The target is an arthropod coiled-coil-helix-coiled-coil-helix domain-containing protein 7, possibly just one domain of it.

Target sequence: MSVTRESLRNSKELENNPCLKEQKLSFKCLDHNAYDAEKCEVFFQNYKNCKDFWSKVQKDRRRAGKTPLLPPLSERDAIKAEYMKTKPNQ

Starting nanobody, numbered sequentially along the chain: QVQLQESGGGLVQAGGSLRLSCAVSGSGIIVIEMDWYRQAPGKQRELVASLDLFGSATYADSVKGRFTITRDNAKNTVYLQMNSLKPEDTAVYYCHADLIPLGVGGFLLDYWGQGTQVTVSS

Computed backbone of the complex, before any changes:
């Protein structure tokens, strides 16, 4: 089942896993390609980038004394947007 | 700088058809999923149709059999063919996309278009 913004169950999962879409995309690619991992490397890298990003956000919040360490859903879009401002090719 | 631009809206009589387009501008991107939402006056925004990069499409019950979502991956463009239009389909239609901009290390982001007005007269 695709992740949807309207699913209440998916909303609770997303609250605890900020990379839920990236994770599901990786599995969907494997299912579509008969589990040929080489065809799905871009999606694995995307999932890793997502995990690394949120890990850094949590480390920065710990250093700043902020709680919860994983930001609430309502703040995540703004945090991602701020990150995109600092990318060199934007 | 990824941008989504809708086009094809307008005024049409009930029973008529319109084709909406949404083009994603930007190079070095992978478009994962493209969606159409709509918002009628006084109502909440609702999902109308969704299409992922593997060809899986979903539709709201209210539009099944009348609307068809398709995409042209070479142009990063999604289309919504709307047939047998009803006054209840009157709304601002918004394009939405999940995509990965590859030139900056790959990071799944979502973007919205500005919306295009569809008005169906009885």

All structures here are computed, so every effect on binding is a prediction rather than a measurement.

## Variant 1: Ile32Leu and Phe54Leu

Swapping Ile32Leu in CDR1 and Phe54Leu in CDR2 is predicted to destabilize the complex severely. In the starting nanobody, which is the baseline, Ile32 rests against the target's Leu25 and Phe43, while Phe54 lies across target Lys28, Cys29 and His32. The variant has no reliable docking position, so its new contacts cannot be read. Both swaps stay hydrophobic, which suggests that shape matters here: leucine branches differently from isoleucine and lacks phenylalanine's flat ring.

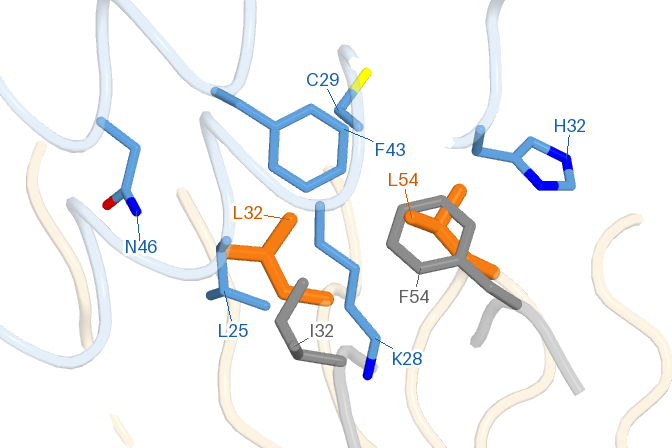
Phe54Leu and Ile32Leu near target Leu25, Lys28, Cys29, His32 and Phe43, with old side chains gray, new ones orange and target residues blue. Throughout, dashed lines are the polar contacts of just the one model drawn; a bond that most other predictions lack is treated as absent in the text.

## Variant 2: Leu102Asp and Asp110Glu

The CDR3 swaps Leu102Asp and Asp110Glu are predicted to leave binding about the same. Leu102 only grazes target Val42, and Asp110 has no lasting partner. After the swaps, Asp102 forms a salt bridge with target Lys87, and the longer Glu110 forms one with Lys21. The nanobody also shifts, and its Val104 backbone gains a hydrogen bond to target Asn49. Exposed charges give up favorable interactions with water when they pair, which may explain the lack of benefit. The baseline stays.

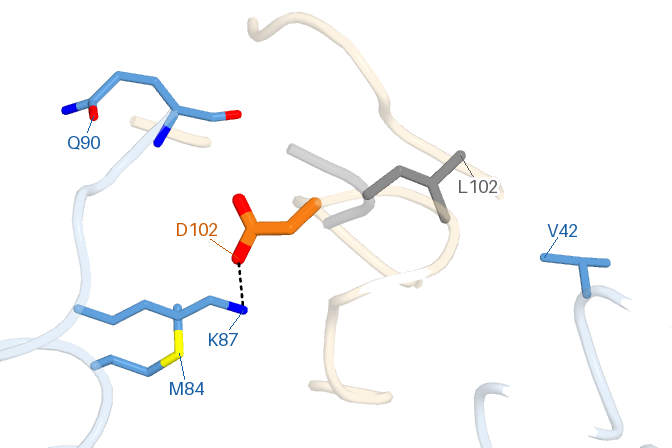
Leu102Asp with target Val42, Met84, Lys87 and Gln90.

## Variant 3: Leu108Pro and Leu109Gln

Together, Leu108Pro and Leu109Gln in CDR3 are predicted to impair binding. The baseline's Leu108 leans on target Lys21, and Leu109 on Met84. The variant's placement is too uncertain to show what replaces these contacts. Proline restricts the backbone and glutamine puts a polar amide where a hydrophobic group was, so either could be responsible.

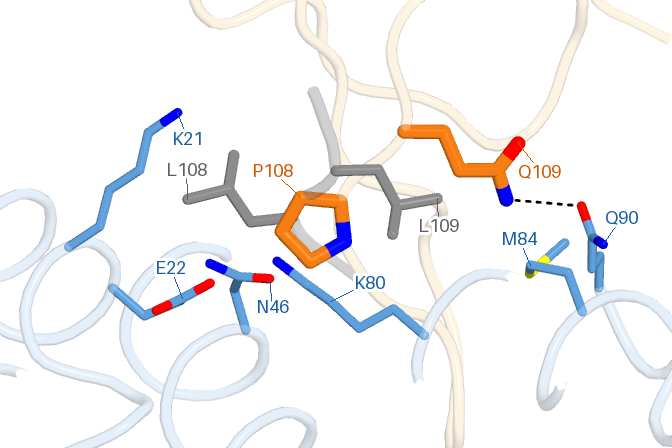
Leu108Pro and Leu109Gln near target Lys21, Glu22, Lys80 and Met84.

## Variant 4: Phe54Met and Ile100Phe

This variant combines Phe54Met in CDR2 with Ile100Phe in CDR3 and is predicted to destabilize the complex. Methionine offers a flexible chain in place of the rigid ring that covers target Lys28, Cys29 and His32. Phenylalanine adds bulk where Ile100 fits against target Asn46. Lost packing and crowding are both plausible, but no dependable pose emerges to distinguish them.

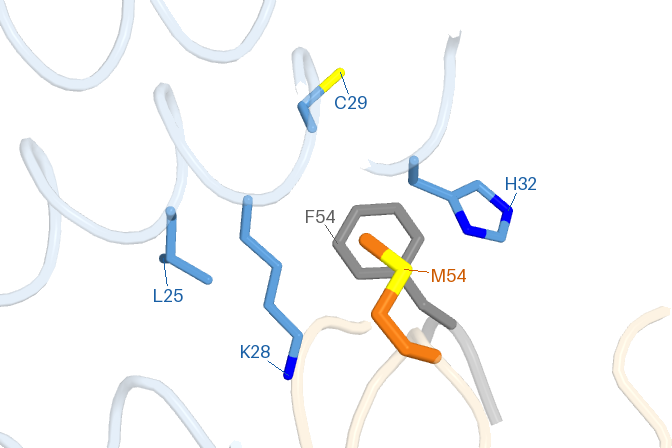
Phe54Met with target Leu25, Lys28, Cys29 and His32.

## Variant 5: Phe54Leu and Asp110Tyr

Paired with Asp110Tyr, Phe54Leu is predicted to impair binding, and the modeled nanobody again fails to settle. Asp110 has no steady target contact to lose, though tyrosine could disturb CDR3 itself. The simpler inference is that the target surface around Cys29 and His32 prefers a ring, since every variant so far that replaces Phe54 fares worse. That swap has not been tested alone, however.

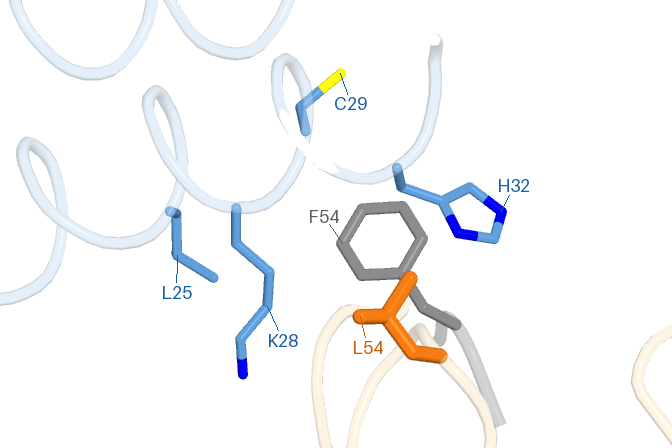
Phe54Leu beside target Leu25, Lys28, Cys29 and His32.

## Variant 6: Leu53Phe and Phe107Asp

Leu53Phe in CDR2 and Phe107Asp in CDR3 are jointly predicted to destabilize the complex. In the baseline, nanobody Leu53 touches target Phe43, and nanobody Phe107 nestles among target Phe53, Lys80 and Tyr83. The variant cannot be placed with confidence. Aspartate probably suits those aromatic surroundings poorly despite the nearby lysine, because burying a charge is costly. The larger residue at nanobody position 53 may also interfere.

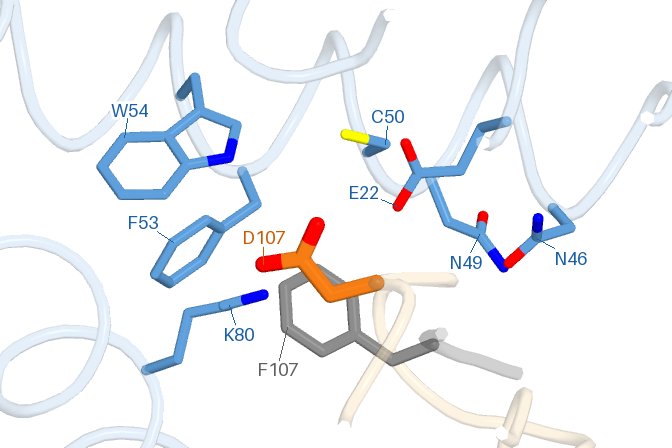
Phe107Asp, with the variant laid onto the baseline's pose, near target Asn46, Asn49, Cys50, Phe53 and Lys80.

## Variant 7: Gly103Ser and Leu108Pro

Within CDR3, the combination of Gly103Ser and Leu108Pro is predicted to impair binding. Gly103 makes no consistent contact with the target, whereas Leu108 lies against Lys21, and neither replacement has a trustworthy position. Proline at 108 is shared with variant 3, making it the likelier culprit. Still, glycine permits turns that serine resists, so both swaps could alter the loop's shape.

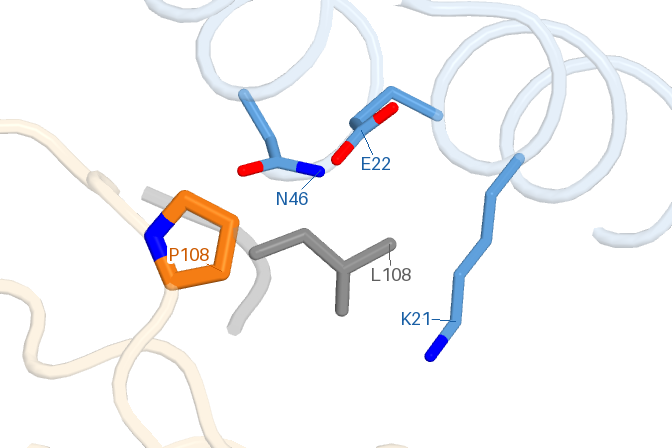
Leu108Pro with target Lys21, Glu22 and Asn46.

## Variant 8: Val104Tyr and Asp110Glu

With Val104Tyr and Asp110Glu in CDR3, predicted binding is essentially unchanged. Val104 packs against Lys87, in a target loop, and hydrogen-bonds to it through the backbone. Tyr104 keeps the packing and extends it to target Met84, but loses the hydrogen bond. Glu110 now sits near the like charge of target Asp77, so its salt bridge in variant 2 appears to depend on context. Gains and losses may cancel, and the baseline is kept.

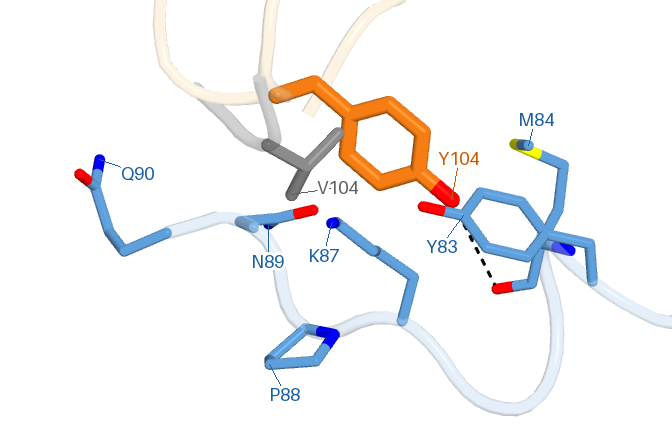
Val104Tyr among target Tyr83, Met84, Lys87 and Gln90.

## Variant 9: Leu53Tyr and Phe107Asp

Combining Leu53Tyr with Phe107Asp is predicted to destabilize the complex. As in variant 6, a ring replaces the leucine that meets target Phe43, a charge replaces the ring beside target Phe53 and Tyr83, and no convincing arrangement results. Because the two variants are so alike, the repeat argues against the combination without revealing which half does the damage.

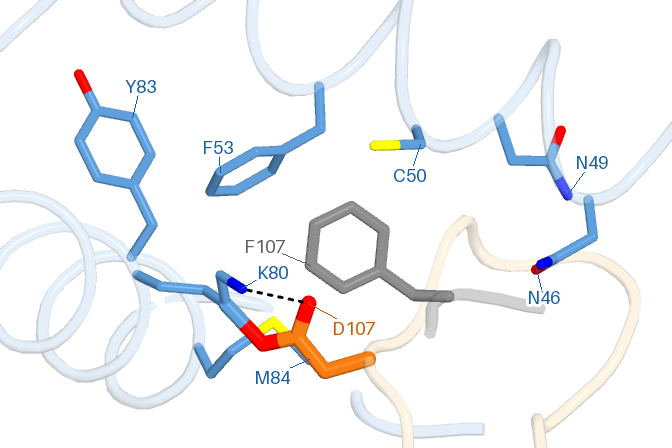
Phe107Asp near target Asn49, Phe53, Lys80 and Tyr83.

## Variant 10: Val104Leu and Tyr111Phe

Val104Leu and Tyr111Phe, both in CDR3, are predicted to have little net effect on binding. Leu104 retains neither valine's packing nor its backbone hydrogen bond with target Lys87. Phe111 just brushes target Met84, where Tyr111 has no regular contact. Taken with variant 8, this suggests that Val104's contacts contribute little. The starting nanobody remains the baseline.

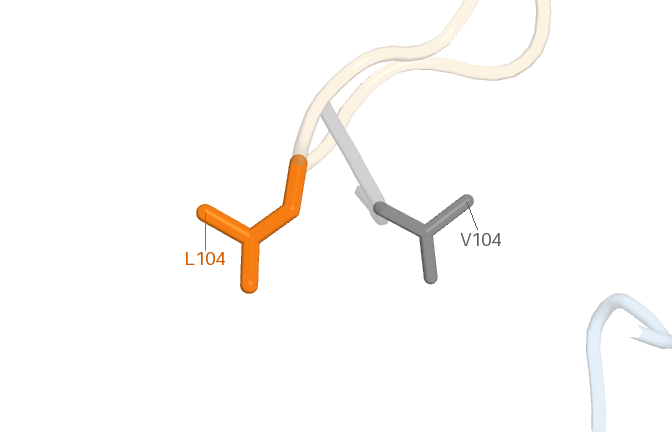
Val104Leu, with the old nanobody laid onto the new pose and no target residue close enough to draw.

## Variant 11: His96Glu and Phe107Trp

A variant carrying His96Glu and Phe107Trp in CDR3 is predicted to impair binding, and its docking is unresolved. Tryptophan preserves aromatic character, but its double ring may be too large for the space among target Phe53, Lys80 and Tyr83. His96 has no persistent target contact, yet a negative charge at the base of CDR3 could unsettle the loop indirectly.

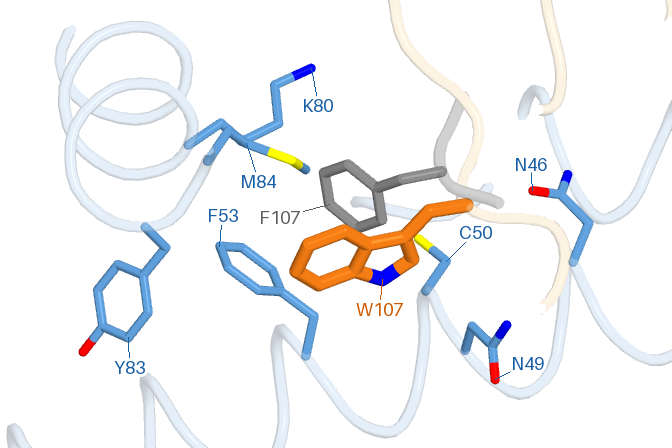
Phe107Trp with target Asn49, Cys50, Phe53, Lys80 and Tyr83.

## Variant 12: Phe107Leu and Leu109Tyr

The CDR3 pair Phe107Leu and Leu109Tyr is predicted to stabilize the complex substantially. Leu107 keeps the old ring's contacts with target Phe53 and Tyr83, and leans toward Asn49 in place of Lys80. Tyr109 preserves leucine's contact with target Met84, adds packing against Lys80, and hydrogen-bonds to that lysine's backbone. The nanobody's own backbone also gains hydrogen bonds, from Gly106 to target Asn46 and from Leu108 to Lys80.

A smaller hydrophobic residue at 107 may let the loop seat more closely while tyrosine anchors it, although neither swap can be credited alone. Both are carried forward as the new baseline.

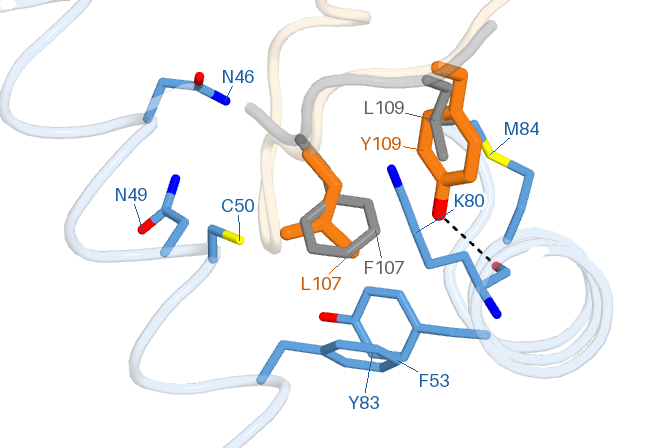
Phe107Leu and Leu109Tyr among target Asn46, Asn49, Phe53, Lys80, Tyr83 and Met84.

## Variant 13: Asp98Val and Tyr109Phe

Against the new baseline, Asp98Val and Tyr109Phe in CDR3 are predicted to impair binding. Valine gives up Asp98's salt bridge with target Lys21 and finds no other partner. Phe109 still packs against target Lys80 and Met84, but without a hydroxyl it cannot make tyrosine's hydrogen bond. Nanobody Pro101 also loses contact with Met84. These polar links probably help position the loop, though their separate contributions are unknown.

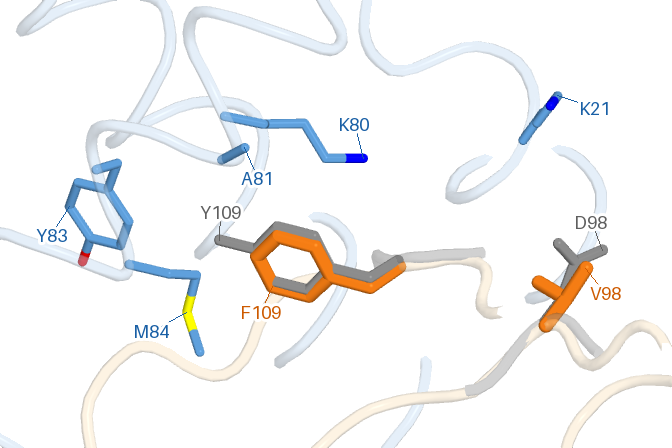
Tyr109Phe and Asp98Val with target Lys21, Lys80, Tyr83 and Met84.

## Variant 14: Leu107Arg and Tyr109Gly

Introducing Leu107Arg and Tyr109Gly is predicted to destabilize the complex sharply, leaving no credible pose. Arginine brings a long, charged side chain to the place where leucine meets target Asn49, Phe53 and Tyr83. Glycine removes the entire side chain that engages target Lys80 and Met84, and makes the backbone more flexible. The size of the loss fits the idea that this stretch of CDR3 is a main anchor.

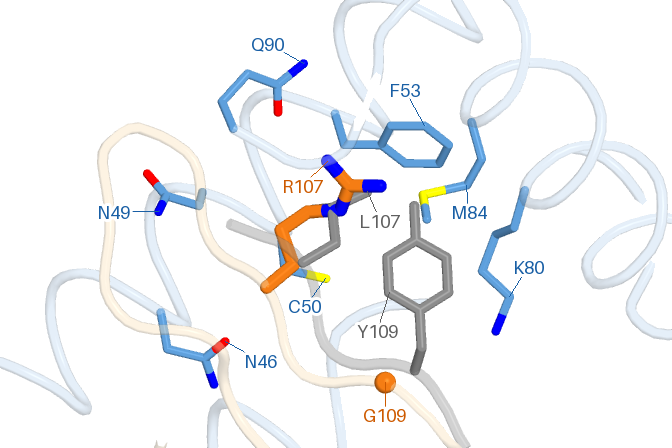
Leu107Arg and Tyr109Gly near target Asn49, Phe53, Lys80 and Met84.

## Variant 15: Leu53Arg and Leu108Asp

Leu53Arg and Leu108Asp are predicted to impair binding greatly. In the baseline, Leu53 contacts target Phe43, while Leu108 packs against Lys21 and Glu22 and makes a backbone hydrogen bond to Lys80. Charged target residues might seem to invite a charged partner, but their side chains also offer nonpolar carbon surface to leucine. Aspartate would cover less of it and might be repelled by Glu22, while arginine may suit Phe43 poorly. The pose is too doubtful to check either idea.

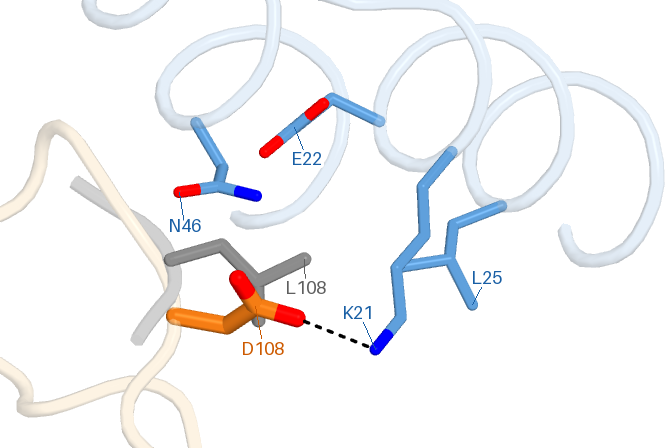
Leu108Asp beside target Lys21, Glu22, Leu25 and Asn46.

## Variant 16: Phe54Leu and Leu107Asp

Made together, Phe54Leu and Leu107Asp are predicted to destabilize the complex markedly. The variant gives up both the ring over target Lys28, Cys29 and His32 and the hydrophobic contact with target Phe53 and Tyr83, and it has no well-defined placement. Leu54 and Asp107 each appear in earlier unfavorable variants, which strengthens the suspicion that both fit badly.

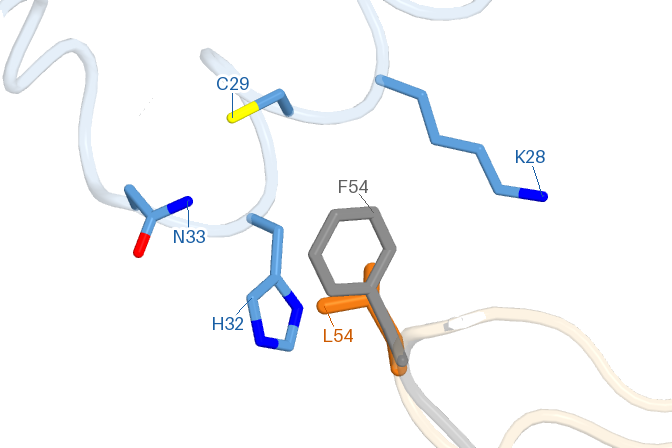
Phe54Leu, with the variant laid onto the baseline's pose, near target Lys28, Cys29, His32 and Asn33.

## Variant 17: Ser56Asp and Gly106Ser

Ser56Asp in CDR2 and Gly106Ser in CDR3 are predicted to improve binding. Ser56 has no stable target contact, but Asp56 packs against Lys28 and forms a salt bridge with it, joining nanobody Asp52. At 106, the backbone hydrogen bond moves from target Asn46 to Asn49, and serine adds a hydrogen bond to Lys87. Elsewhere, nanobody Phe54 gains contact with target Phe43, and the Gly105 backbone bonds to target Tyr83.

Both swaps add polar partners while leaving the hydrophobic anchors intact, which may explain their joint benefit. They are carried forward.

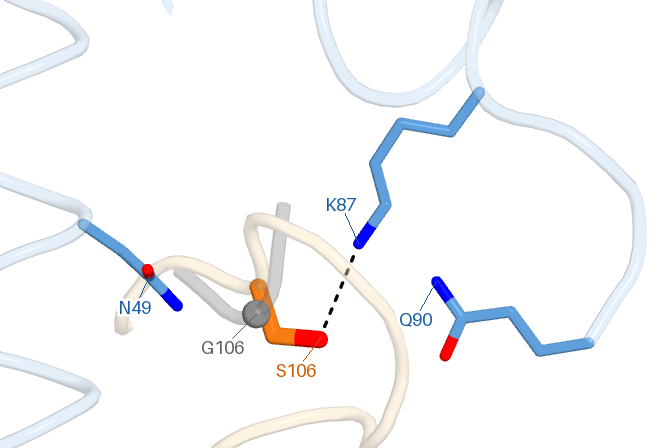
Gly106Ser with target Asn49, Lys87 and Gln90.

## What the target wants from a binder

Variant 17 is the best design overall. It carries Ser56Asp, Gly106Ser, Phe107Leu and Leu109Tyr, has a confidently modeled interface, and is predicted to bind far better than the starting nanobody.

Final sequence: QVQLQESGGGLVQAGGSLRLSCAVSGSGIIVIEMDWYRQAPGKQRELVASLDLFGDATYADSVKGRFTITRDNAKNTVYLQMNSLKPEDTAVYYCHADLIPLGVGSLLYDYWGQGTQVTVSS

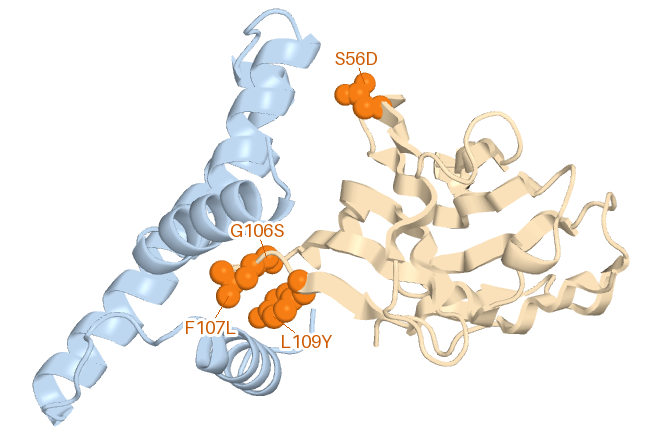
The final complex, with the target pale blue, the nanobody pale orange and side chains that differ from the start shown as orange spheres.

The predictions favor hydrophobic anchors of the right shape on two helical surfaces. On one, nanobody Ile30, Ile32, Leu53 and an aromatic Phe54 cover the target patch that includes Leu25, Cys29, His32, Val42 and Phe43. On the other, a medium-sized Leu107 meets target Phe53 and Tyr83, while Tyr109 offers a ring to Lys80 and Met84 and a hydroxyl to the Lys80 backbone. Nanobody Ile100, Pro101 and Leu108 supply further packing.

Around these anchors, the predictions favor acidic residues at nanobody positions 52 and 56 for target Lys28, and at 98 for Lys21. They also favor a small polar residue at 106 and a CDR3 backbone free to hydrogen-bond with target Asn49, Lys80 and Tyr83. Swaps at 102, 104 and 111, and glutamate at 110, make little predicted difference.

The changes to avoid are losing the ring at nanobody position 54, placing charges at 53, 107 or 108, enlarging 53 or 107 with bigger rings, putting proline at 108, and stripping the polar groups from 98 and 109. Because every swap comes in a pair, these preferences for individual positions remain inferences.